The target is an archaeal protein containing a polymerase beta nucleotidyltransferase domain. Its site is a surface of loops and helices that mixes charged and nonpolar side chains, and the binder is a helical miniprotein of 70 residues.

Target sequence: MSRSSPIYQKSIQNLKSLIFETLNEENVTVILFGSRARGDFSRVSDIDIGILPGKNFDRKKLIFLKEKTEDLNIPYTVDVVDLSRVSEVFRNKALREGVVWKE

Starting binder: MTEDEFRAAVRRAVQDPSTTTDPGLRAAHRWIYEGESDESAISAFMASLSRSERRAARRAFRELREEAEQ

Modelled complex:
Amino acid sequence: MSRSSPIYQKSIQNLKSLIFETLNEENVTVILFGSRARGDFSRVSDIDIGILPGKNFDRKKLIFLKEKTEDLNIPYTVDVVDLSRVSEVFRNKALREGVVWKE
Amino acid sequence: MTEDEFRAAVRRAVQDPSTTTDPGLRAAHRWIYEGESDESAISAFMASLSRSERRAARRAFRELREEAEQ
Repeated sequence: MSRSSPIYQKSIQNLKSLIFETLNEENVTVILFGSRARGDFSRVSDIDIGILPGKNFDRKKLIFLKEKTEDLNIPYTVDVVDLSRVSEVFRNKALREGVVWKE
Repeated sequence: MTEDEFRAAVRRAVQDPSTTTDPGLRAAHRWIYEGESDESAISAFMASLSRSERRAARRAFRELREEAEQ
């Protein structure tokens, strides 16, 4: 009856740690969104991460984060989305359904 | 080997685990098709890969699961 696996839980722990380390002291909101946030995921669904930059956010860190997620030893694709560069409809949906990881 | 070629190789091995002796690829078969999760074997396999190989493997896993659900 479990809806999440040990490999997913460990993957999420690793991803959160990476995000907090990479974006330490940055003015940025980070959310989990998409099927993982809604609960309608498959066991290998992507992990969708939304980034909403604040004032003075160093955008090189977004590039760095995307590269570092590829180095994680996890079997899931991490899709890092800059929510300031998507349509308003997409952004509002992601924010409405999302789970806040960092503010 | 290109990223696309590696993805195809992973797909073939996971679809038919009799073609591989790699414990991680055999564990990936069970994860994708049978819902069993051997975290240690899958993590060790991912750790053995380069960045581009990890990207290809992740795509292969997602594609196979999506196909299985159709």

Every structure and outcome here comes from computational prediction, and no affinity has been measured. Each trial mutates the incumbent, the best binder so far, and is compared with it.

## Trial 1

What does G35→W do in the loop after the binder's helix 2? It ranks worse. Glycine grazes target R43, whereas tryptophan finds no lasting partner. Binder S37 gains packing on target P6, but binder W31 and R65 stop packing on R43, suggesting that the bulky ring disturbs its surroundings.

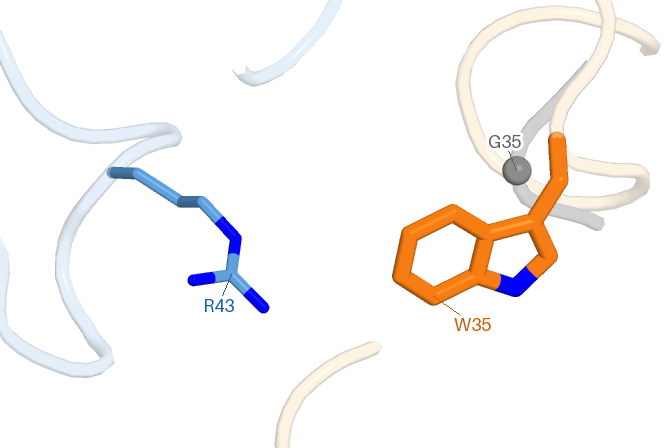
G35→W beside target R43, with the old side chain gray, the new one orange and target residues blue, as in all close-ups. These views use one predicted model apiece and draw its polar contacts as dashes; a bond that most other predictions lack is treated as absent in the text.

## Trial 2

How does G35→E fare at the same position? The mutation is predicted to be damaging. Glutamate packs on target R43, but that arginine loses its backbone hydrogen bond with binder I32 and its packing with binder R65. Since two very different replacements rank worse, the loop may need glycine's small size or backbone freedom.

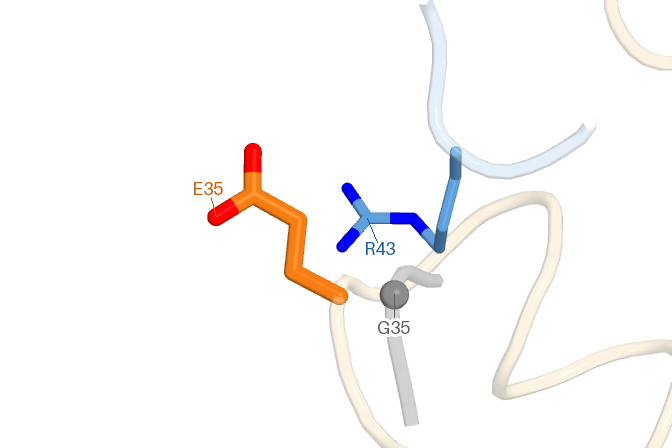
G35→E beside target R43.

## Trial 3

What follows from E69→I, near the end of helix 4? It is predicted to be tolerated, ranking about level, and the incumbent stays. Both side chains only brush target S42, so charge probably matters little at this edge.

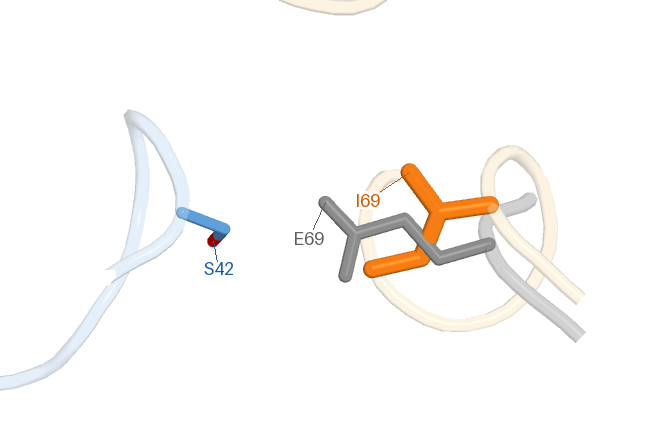
E69→I beside target S42.

## Trial 4

How does S43→L/R51→E, in helices 3 and 4, compare? The pair ranks worse. Binder S43 hardly reaches target N73, while leucine packs on target I7, K10 and I74. However, binder R51 packed on target E70 and formed a salt bridge with D71, and glutamate now puts negative charge beside both. Binder R55 also loses its bridge to E70. Repulsion is a plausible cause, though the mutations are not separated.

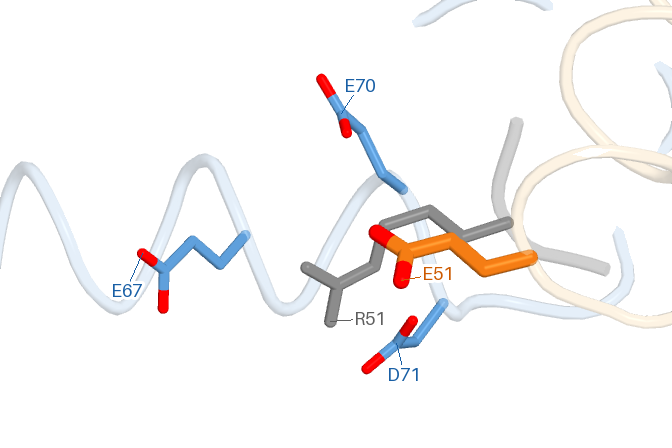
R51→E with target E67, E70 and D71.

## Trial 5

What is the effect of R55→K/R58→M in helix 4? It ranks far worse, and no reliable complex is predicted. Binder R55 had a salt bridge with target E70. Binder R58 hydrogen-bonded to the backbone of target E70, L72, I74 and Y76 and packed on P75 and Y76. Lysine keeps the charge, but methionine cannot donate those hydrogen bonds, making position 58 the likelier, though unproven, cause.

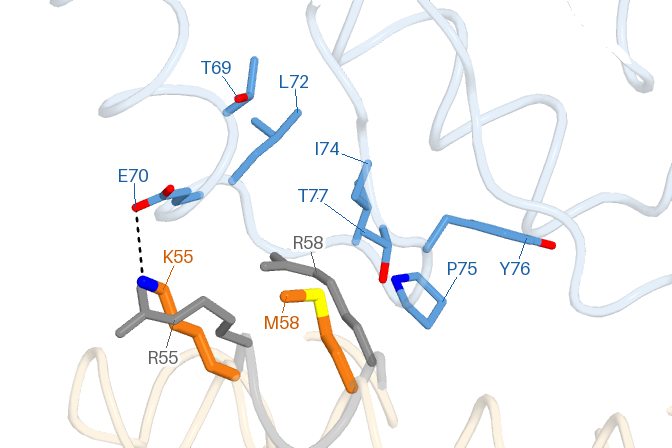
R55→K/R58→M with target T69, E70, L72, I74, P75, Y76 and T77.

## Trial 6

What about R58→D alone? This is predicted to be severely damaging, again leaving the binder's placement uncertain. Arginine's long side chain ends in hydrogen-bond donors well suited to the target's backbone carbonyls. Aspartate is short and negative, so it presumably can neither reach nor satisfy them.

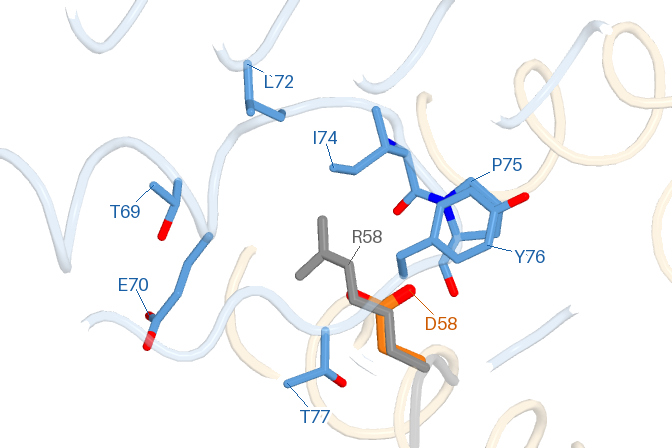
R58→D, laid onto the incumbent's pose, with target T69, E70, L72, I74, P75, Y76 and T77.

## Trial 7

Where does I32→F, in helix 2, leave the design? It ranks far worse. The backbone hydrogen bond to target R43 survives, and the ring adds packing on target V44. Elsewhere, binder R51 stops packing on target E70 and binder R65 draws away from R43. The larger side chain may shift the helices, but the contacts do not explain so large a drop.

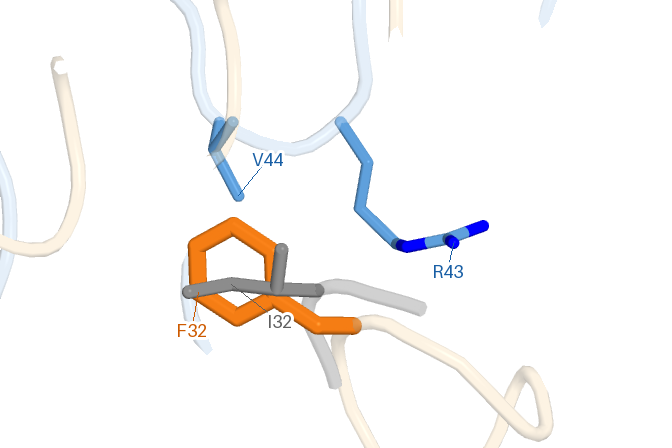
I32→F with target R43 and V44.

## Trial 8

What comes of G35→A/I42→A, in the loop and helix 3? The prediction is heavily damaging, with no dependable binding arrangement. Binder G35 lay at the edge of target R43, and binder I42 packed on target I7 and P75. Alanine would cover little of that nonpolar patch, but other replacements of G35 also ranked worse, so either mutation could contribute.

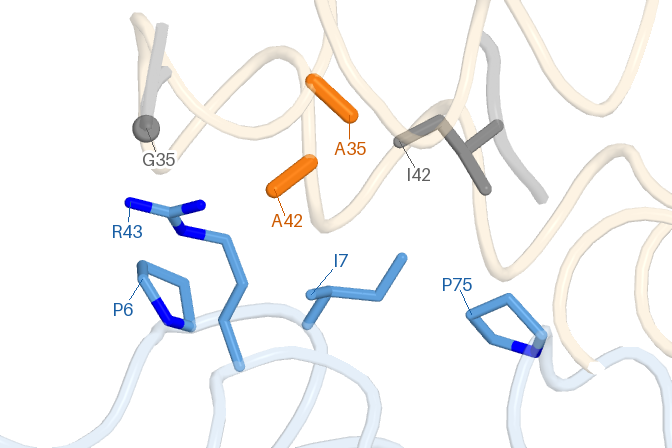
G35→A/I42→A, laid onto the incumbent's pose, with target P6, I7, R43 and P75.

## Trial 9

How does R51→Y perform in helix 4? The design ranks far worse and cannot be placed on the target with confidence. Arginine lay against target E70 and paired with D71. A rigid, neutral ring cannot form that salt bridge, which probably accounts for part of the loss.

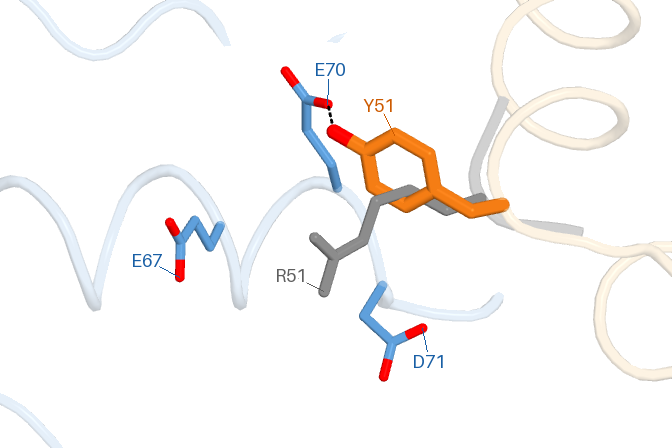
R51→Y with target E67, E70 and D71.

## Trial 10

What does S43→K do in helix 3? It is predicted to be tolerated, with essentially no change in rank, and is not carried forward. Lysine packs on target N73, which serine only skimmed, but this extra contact appears to be worth little.

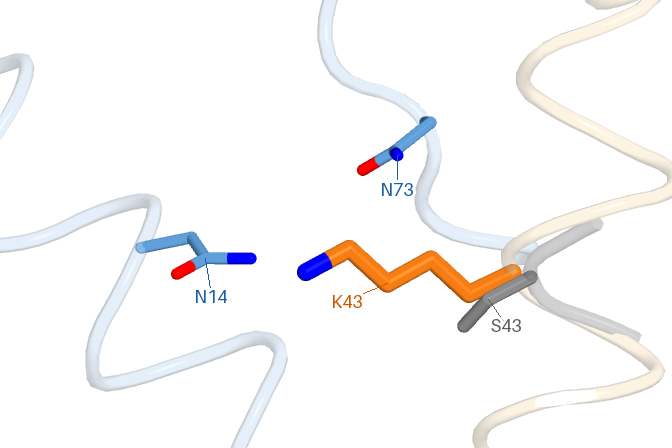
S43→K with target N14 and N73.

## Trial 11

How does M46→Q, also in helix 3, compare? It ranks far worse. Methionine packs across target N73, I74 and P75, and glutamine trades this for a hydrogen bond to the I74 backbone. Binder I42 also loses target I7, and binder R65 leaves target R43. A polar amide seems a poor substitute for nonpolar coverage here, despite its similar length.

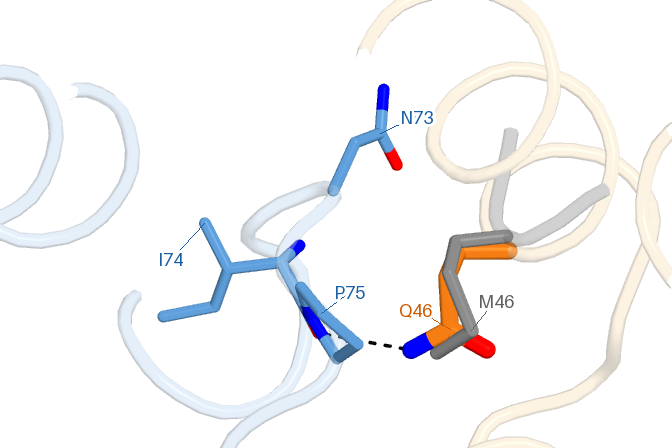
M46→Q with target N73, I74 and P75.

## Trial 12

What happens with R65→H, late in helix 4? It is predicted to be advantageous, and the design becomes the incumbent. Arginine packed on target R43 and V44, bringing two positive charges together. Histidine, usually neutral, keeps the packing and hydrogen-bonds to R43, so it likely replaces repulsion with attraction. Binder S37 also gains a hydrogen bond to the target I7 backbone, and binder R62 packs on V44.

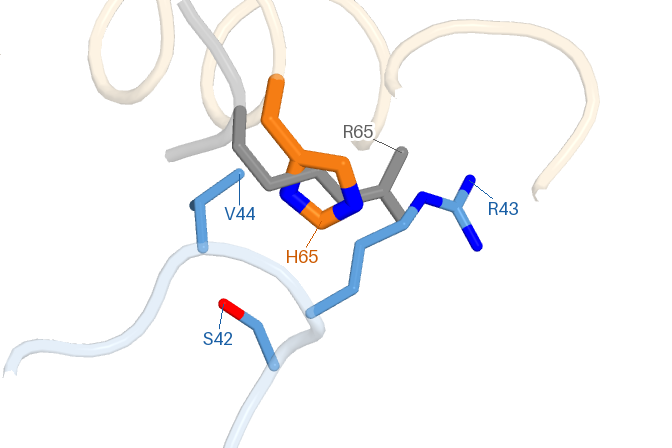
R65→H with target S42, R43 and V44.

## Trial 13

How does R51→D fare on this background? The variant ranks far worse. Packing on target E70 and the salt bridge with D71 give way to a negative charge next to D71, and binder R55 loses its bridge to E70. With no accompanying mutation, this strengthens the inference that acids suit position 51 poorly.

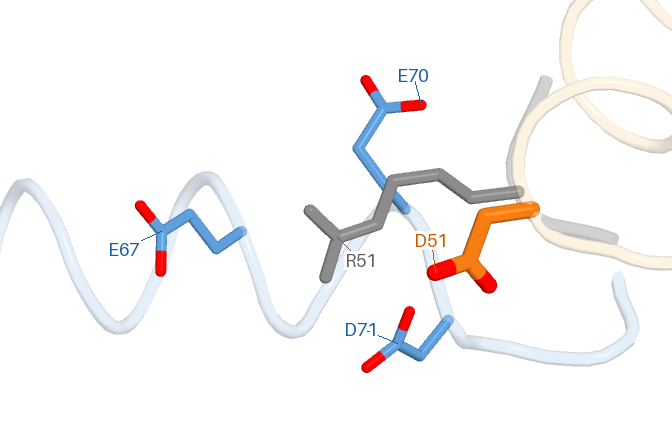
R51→D with target E67, E70 and D71.

## Trial 14

And R51→H? It is predicted to be damaging. Histidine packs on target E70 and hydrogen-bonds to both E70 and D71, but the salt bridge is gone. Acidic, aromatic and histidine replacements have all ranked worse, suggesting that these target carboxylates favor a full positive charge on a long side chain.

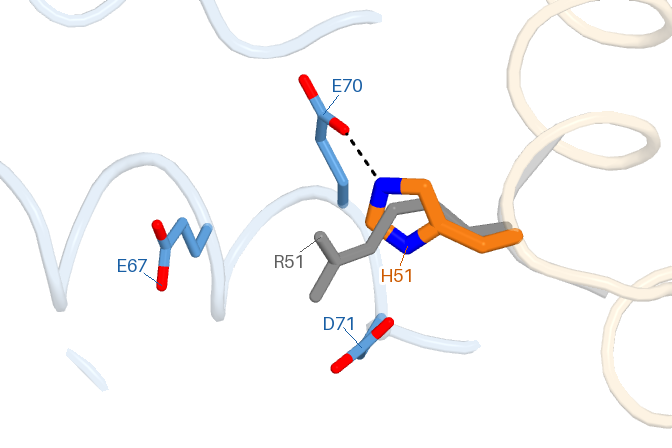
R51→H with target E67, E70 and D71.

## Trial 15

What is the result of S43→T/R54→A, in helices 3 and 4? The pair ranks better, and both mutations join the incumbent. Threonine grazes target I7 as well as the N73 that serine skimmed. Alanine gives up binder R54's packing and salt bridge with target D71 and makes no consistent contact. That bridge appears dispensable, perhaps because binder R51 already pairs with D71. The contacts do not explain the gain, and neither mutation can be credited alone.

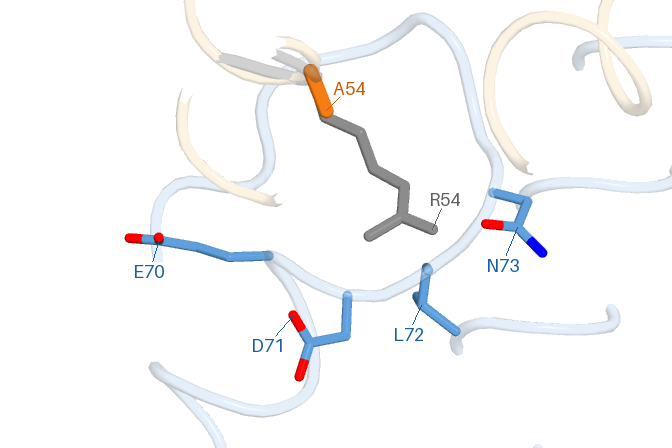
R54→A with target E70, D71, L72 and N73.

## Trial 16

What does E39→V do in helix 3? It is predicted to be advantageous and is carried forward. Glutamate paired with target K10 in the starting design, but in the incumbent it simply packs on target P6, I7 and K10. Valine keeps that packing, and binder W31 now reaches I7 too. A compact nonpolar side chain probably suits proline, isoleucine and the hydrocarbon stem of lysine better than a carboxylate does.

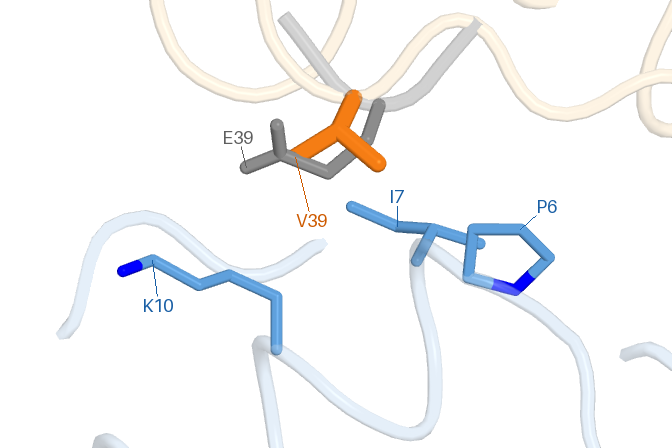
E39→V with target P6, I7 and K10.

## What the target wants

The best design carries E39→V/S43→T/R54→A/R65→H. It ranks far better than the start, and its interface is predicted with confidence.

Final binder: MTEDEFRAAVRRAVQDPSTTTDPGLRAAHRWIYEGESDVSAITAFMASLSRSEARAARRAFRELHEEAEQ

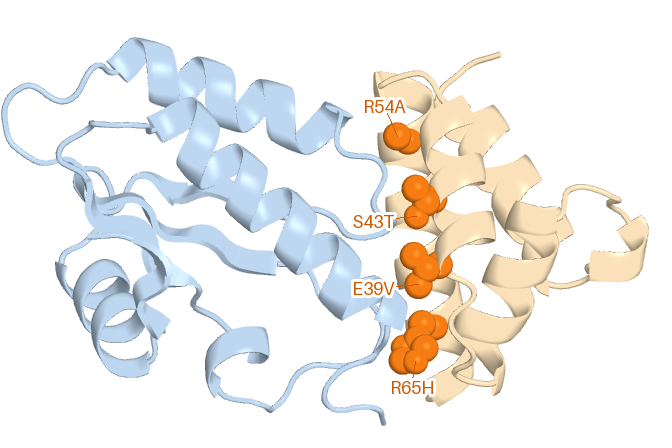
The whole final complex, with the target pale blue, the binder pale orange and side chains that differ from the start as orange spheres.

The predictions favor nonpolar coverage of target P6, I7, I74 and P75, shared among binder V39, I42 and M46. Binder W31 and F61 also pack on P75, though neither was varied.

Around target E70, they favor arginine at binder position 51, pairing with E70 and D71, and at position 58, hydrogen-bonding to the backbone between E70 and Y76. Binder R55 and R62 add salt bridges to target E70 and D46, but their individual worth is untested. Beside target R43, histidine is preferred to arginine at binder position 65, while binder positions 43, 54 and 69 allow some variation.

The predictions argue against acids at binder positions 51 and 58, rings at 51, phenylalanine at 32, glutamine at 46 and replacing G35. An added contact is not enough to improve the ranking, especially when established ones are lost along with it.